# Side-chain replacements in a minibinder for a Thermoanaerobacterales nucleotidyltransferase

The target was a nucleotidyltransferase from Thermoanaerobacterales: MSKKLAENLDIYEKEIEKLKNEIIKRFSPEKIILFGSCAEGEENLESDIDLCIIITTENKREMKMKIYEIEHDIPIDVVVYTPEEWEEHVQHKQSFAYLINTKGVVLYDRGEVLSRMV

The starting minibinder was: MTKEEKLKKLKEVKRDEFKSIAIYRLFKFLIYMFKDMETVDAYDLFEYAKNNLSDDDYDLVSKALREIIEKSGSQILTFDQFIEFFLKIKNA

Every structure and effect on binding described here is a prediction model's plausible estimate, and none was measured.

## Polar contacts along helices 2 and 3

The first variant, T39H, was predicted to be harmless. In a binder loop, T39 had hydrogen-bonded to target Q94, and histidine rested against that residue instead. The exchange brought no advantage, so the starting design remained the reference, the best design so far and the basis for the next variant.

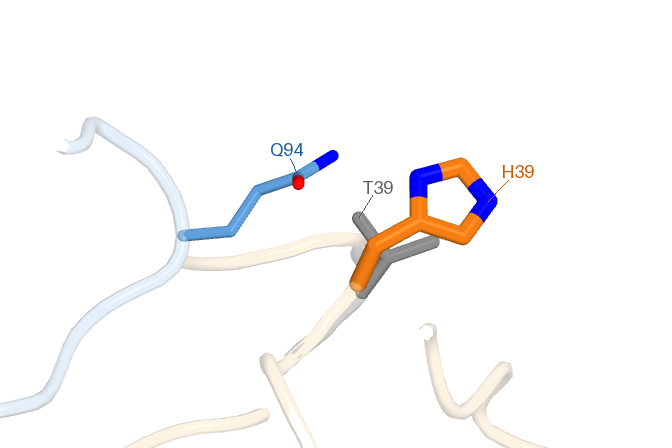
T39H beside target Q94, with the old side chain in gray, the new one in orange and the target in blue. In every panel, a dashed line is a polar contact in that particular model; the discussion ignores those that don't recur across predictions.

E47H, in binder helix 3, also came out as harmless in the prediction and was not kept. Histidine preserved the glutamate's hydrogen bond to target H89, added one to target E85 and lay against both. Binder M33 and N51 gained contacts too, yet the busier interface ranked no higher.

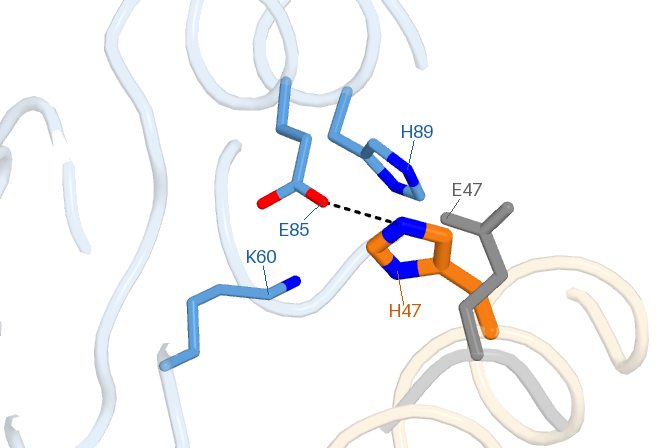
E47H with target K60, E85 and H89.

D36R, in helix 2, was predicted to be harmful and was dropped. Binder D36 sat near the similarly negative target E40, so a positive charge might have seemed suitable. The arginine could not be placed reliably, however, leaving no contacts to explain the result.

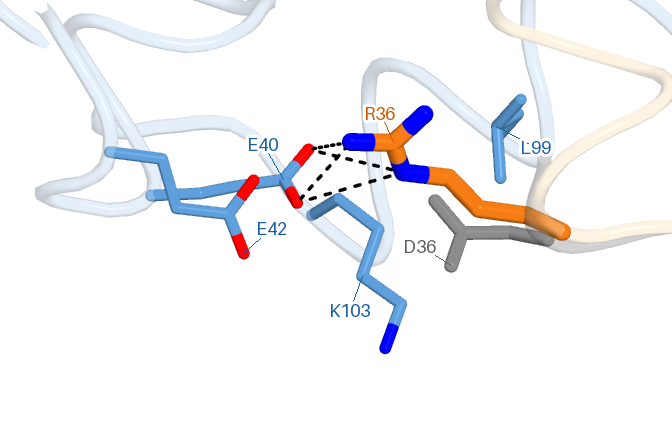
D36R with target E40, E42, L99 and K103.

The helix 2 replacement K28S was modelled as harmless. Serine gave up the lysine's salt bridge to target D48 and found no stable partner, while binder V40 gained a contact with target F96. The bridge appeared dispensable in this setting, and the reference stayed unchanged.

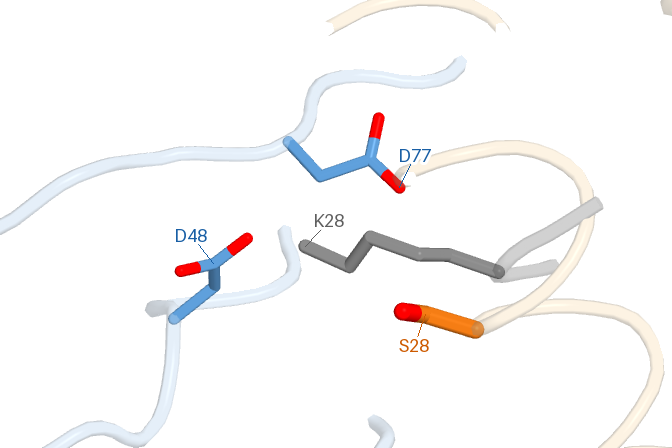
K28S with target D48 and D77.

Back in helix 3, E47Y was predicted to be harmless and was not carried forward. Tyrosine traded the hydrogen bond to target H89 for bonds to target K60 and E85, and leaned on E85 and H89. Binder M33 again reached target S95, and binder N51 bonded to K60. Position 47 thus seemed to accept quite different side chains without rewarding their extra contacts.

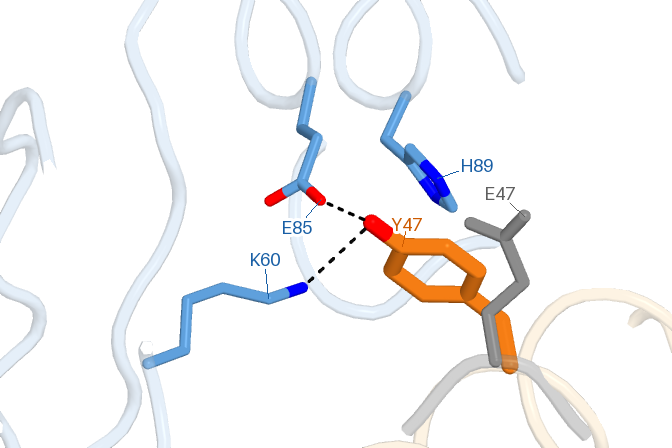
E47Y with target K60, E85 and H89.

## The end of helix 2 and the residues beyond it

Y32W + D36Y was predicted to be very helpful and became the reference. Binder Y32 had lain against target F35, G36 and L99, with hydrogen bonds to target E40 and the G36 backbone. Tryptophan lost the backbone bond but kept the rest and extended to target I100 and K103. One helical turn along, Y36 replaced a like-charge pairing with a hydrogen bond to E40, and its ring met E40, L99 and K103.

Broader aromatic packing and relief of repulsion probably outweighed the losses, which included the bond from binder D44 to target H89. Since the replacements arrived together, neither could take sole credit.

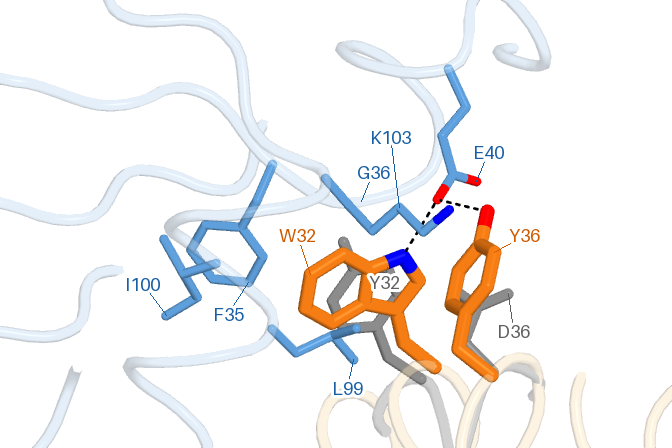
Y32W + D36Y with target F35, G36, E40, L99, I100 and K103.

The prediction for K35R + D44G was harmful, and the pair was set aside. In helix 2, arginine maintained the lysine's salt bridges to target E40 and E42. In helix 3, glycine lost the aspartate's contact with target S95 and its hydrogen bond to the target F96 backbone. Glycine also tends to destabilize helices, making D44G the likelier cause, although it was never tried alone.

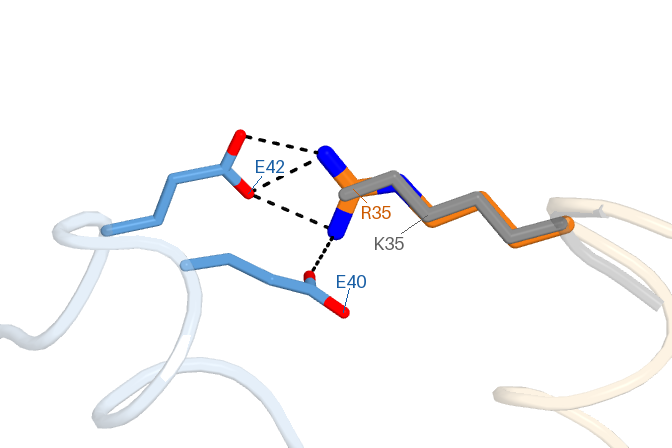
K35R with target E40 and E42.

K50R, in helix 3, was computed to be harmless and left the reference as it was. Both residues hydrogen-bonded to target R61 through their own backbone, which may explain why the side chain made little difference.

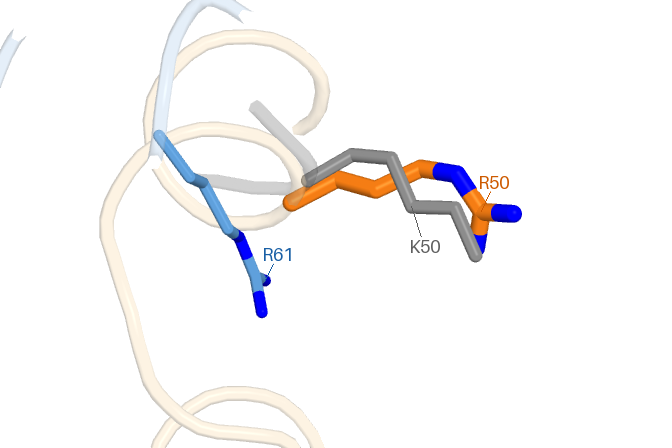
K50R with target R61.

Y36I was predicted to be very harmful, so tyrosine stayed. Isoleucine still touched target L99 and K103 from helix 2, but lost both the hydrogen bond and the packing with target E40. This single replacement suggested that hydrophobic contact was not enough here, and that tyrosine's reach and hydroxyl group mattered.

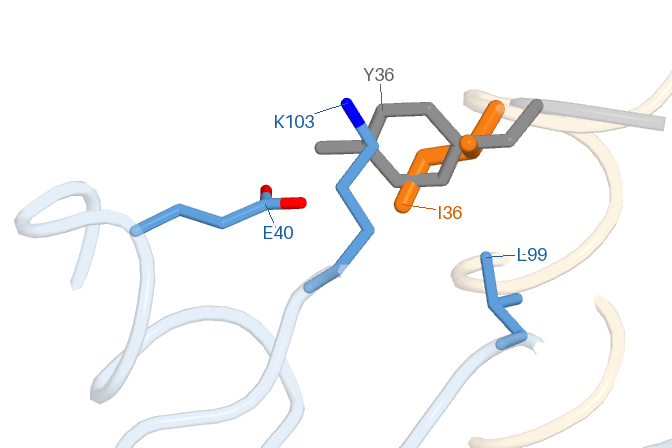
Y36I with target E40, L99 and K103.

## The loops facing target Q94

M37Q was modelled as harmful and was not retained. The loop methionine had nestled against target Q94 and L99, whereas glutamine hydrogen-bonded to the backbone of target K93. A polar group must shed water to make such a bond, and the return apparently did not cover the lost packing.

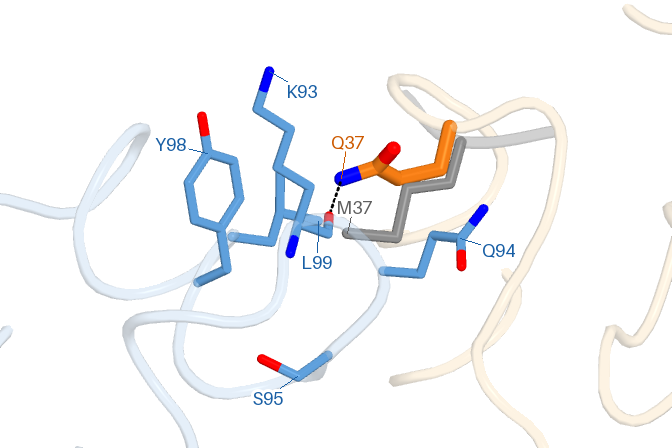
M37Q with target K93, Q94, S95, Y98 and L99.

In another binder loop, I76Y was predicted to be helpful and joined the reference. Isoleucine had only grazed target Q94, while the larger tyrosine packed against it. That fuller contact seemed to be worth more than the hydrogen bond from binder T39 to Q94, which disappeared.

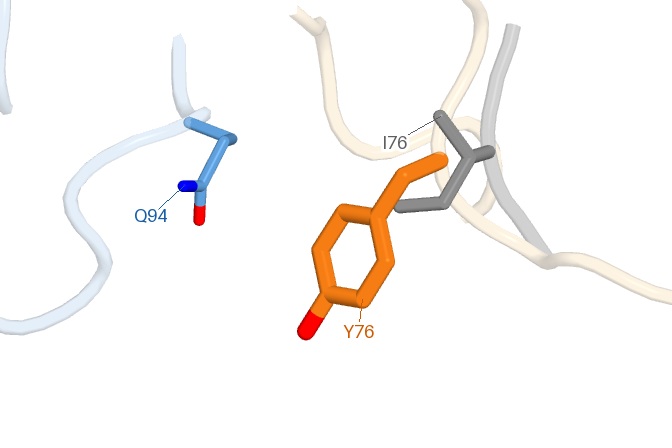
I76Y with target Q94.

## The basic patch and the hydrophobic surface

N51D, in helix 3, was also helpful in the prediction and was carried forward. Aspartate kept the asparagine's backbone hydrogen bond to target R61 and added a salt bridge to target K60. It lay near the negative target E85, although binder E47 no longer did, and binder K14 lost its salt bridge to target E46. Because aspartate and asparagine are nearly the same shape, the gain most plausibly came from charge.

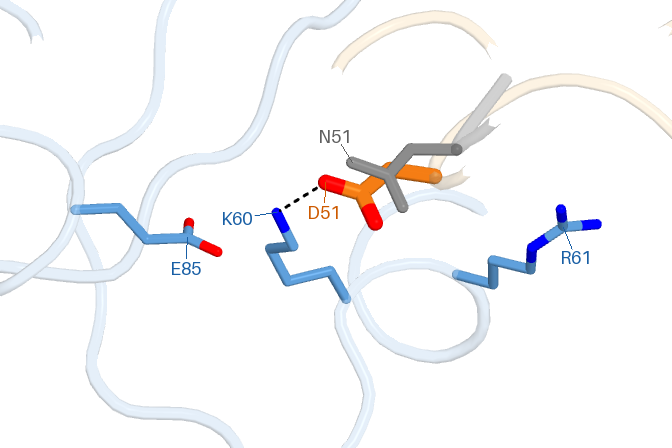
N51D with target K60, R61 and E85.

L30V + W32V, both in helix 2, was predicted to be very harmful and was discarded. V30 lost the leucine's contact with target F96. V32 touched target F35 and F96 but gave up the tryptophan's contacts with G36, L99 and I100 and its hydrogen bond to E40. Binder R25 also lost its packing against target D77, and binder D41 its backbone bond and packing with target Q94. Valine is short and poorly suited to helices, so either replacement could have contributed.

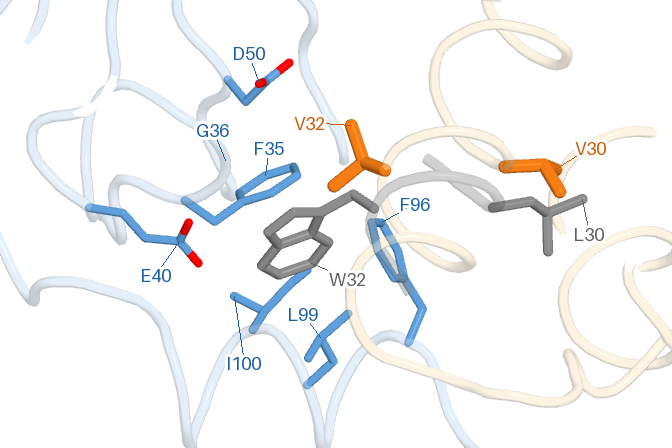
L30V + W32V with target F35, G36, E40, D50, F96, L99 and I100.

D51T + Y76H likewise came out as very harmful in the model and was rejected. Threonine merely brushed target K60 and R61, without the aspartate's salt bridge or backbone bond. In the loop, histidine exchanged tyrosine's packing against target Q94 for a hydrogen bond, and binder T39 regained its own bond to Q94. Two earlier gains were disturbed at once, so their shares of the loss remained unclear.

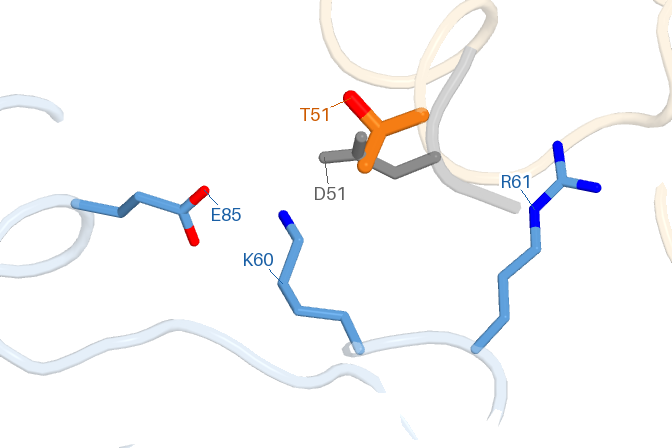
D51T with target K60, R61 and E85.

W32L + Y76N was predicted to be harmful, and the reference stood. Leucine held on to target F35, G36 and L99, but missed I100 and could not hydrogen-bond to E40. Asparagine scarcely reached target Q94, though the bond from binder T39 returned. The result fitted a preference for large aromatic residues at these positions without separating their effects.

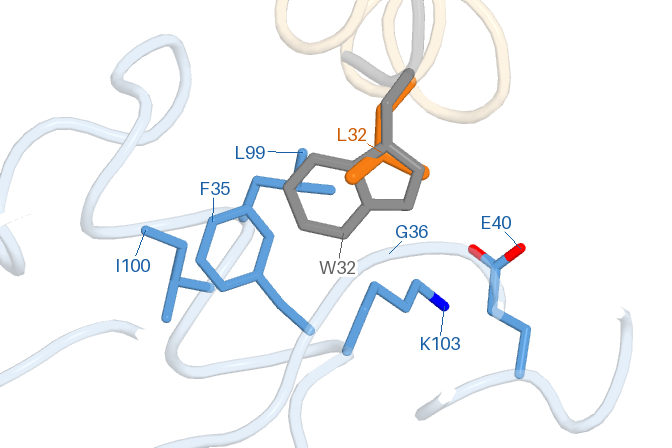
W32L with target F35, G36, E40, L99, I100 and K103.

F29N, in helix 2, was predicted to be helpful and entered the reference. Phenylalanine had contacted target F35, D77, V79 and F96. Asparagine kept the F96 contact and hydrogen-bonded to D77, whose carboxylate may prefer an amide neighbor to a nonpolar ring. Binder K14 also recovered its salt bridge to target E46, while binder R15 bonded to the E46 backbone and paired with target D48, so part of the benefit may have been indirect.

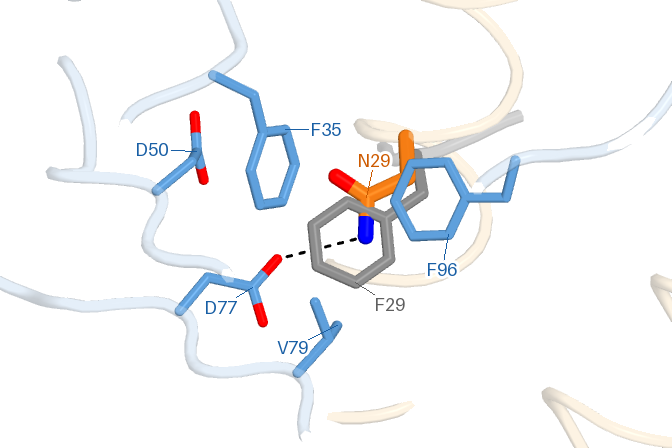
F29N with target F35, D50, D77, V79 and F96.

## The whole interface

The best design overall carried F29N + Y32W + D36Y + N51D + I76Y. It ranked far above the start in the predictions, and its interface was modelled with confidence.

Its sequence was: MTKEEKLKKLKEVKRDEFKSIAIYRLFKNLIWMFKYMETVDAYDLFEYAKDNLSDDDYDLVSKALREIIEKSGSQYLTFDQFIEFFLKIKNA

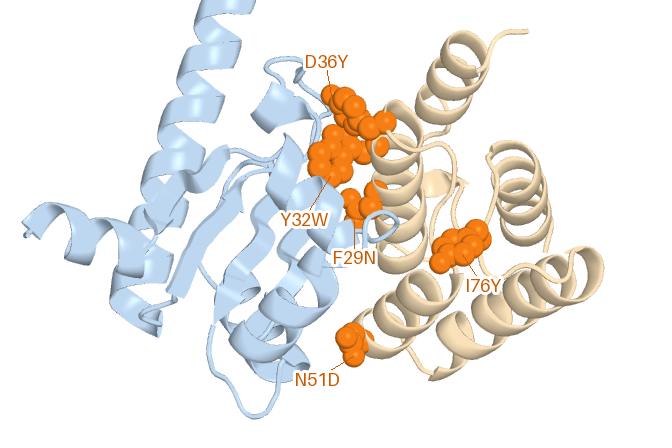
The final complex, with the target in pale blue, the binder in pale orange and the side chains that differ from the start as orange spheres.

Above all, the predictions favored large aromatic residues able to donate hydrogen bonds at binder positions 32 and 36. There, tryptophan and tyrosine covered the target surface around L99 and K103 while bonding to target E40. The predictions also favored methionine at 37 and tyrosine at 76 against target Q94, aspartate at 51 beside target K60, and a small amide at 29 next to target D77. Binder D44, bonded to the target F96 backbone, was probably worth preserving.

Binder positions 28, 39, 47 and 50 tolerated the replacements tried, without predicted gain. The predictions disfavored arginine or isoleucine at 36 and glutamine at 37. On the less direct evidence of paired replacements, they also argued against glycine at 44, threonine at 51 and smaller side chains at 30, 32 and 76.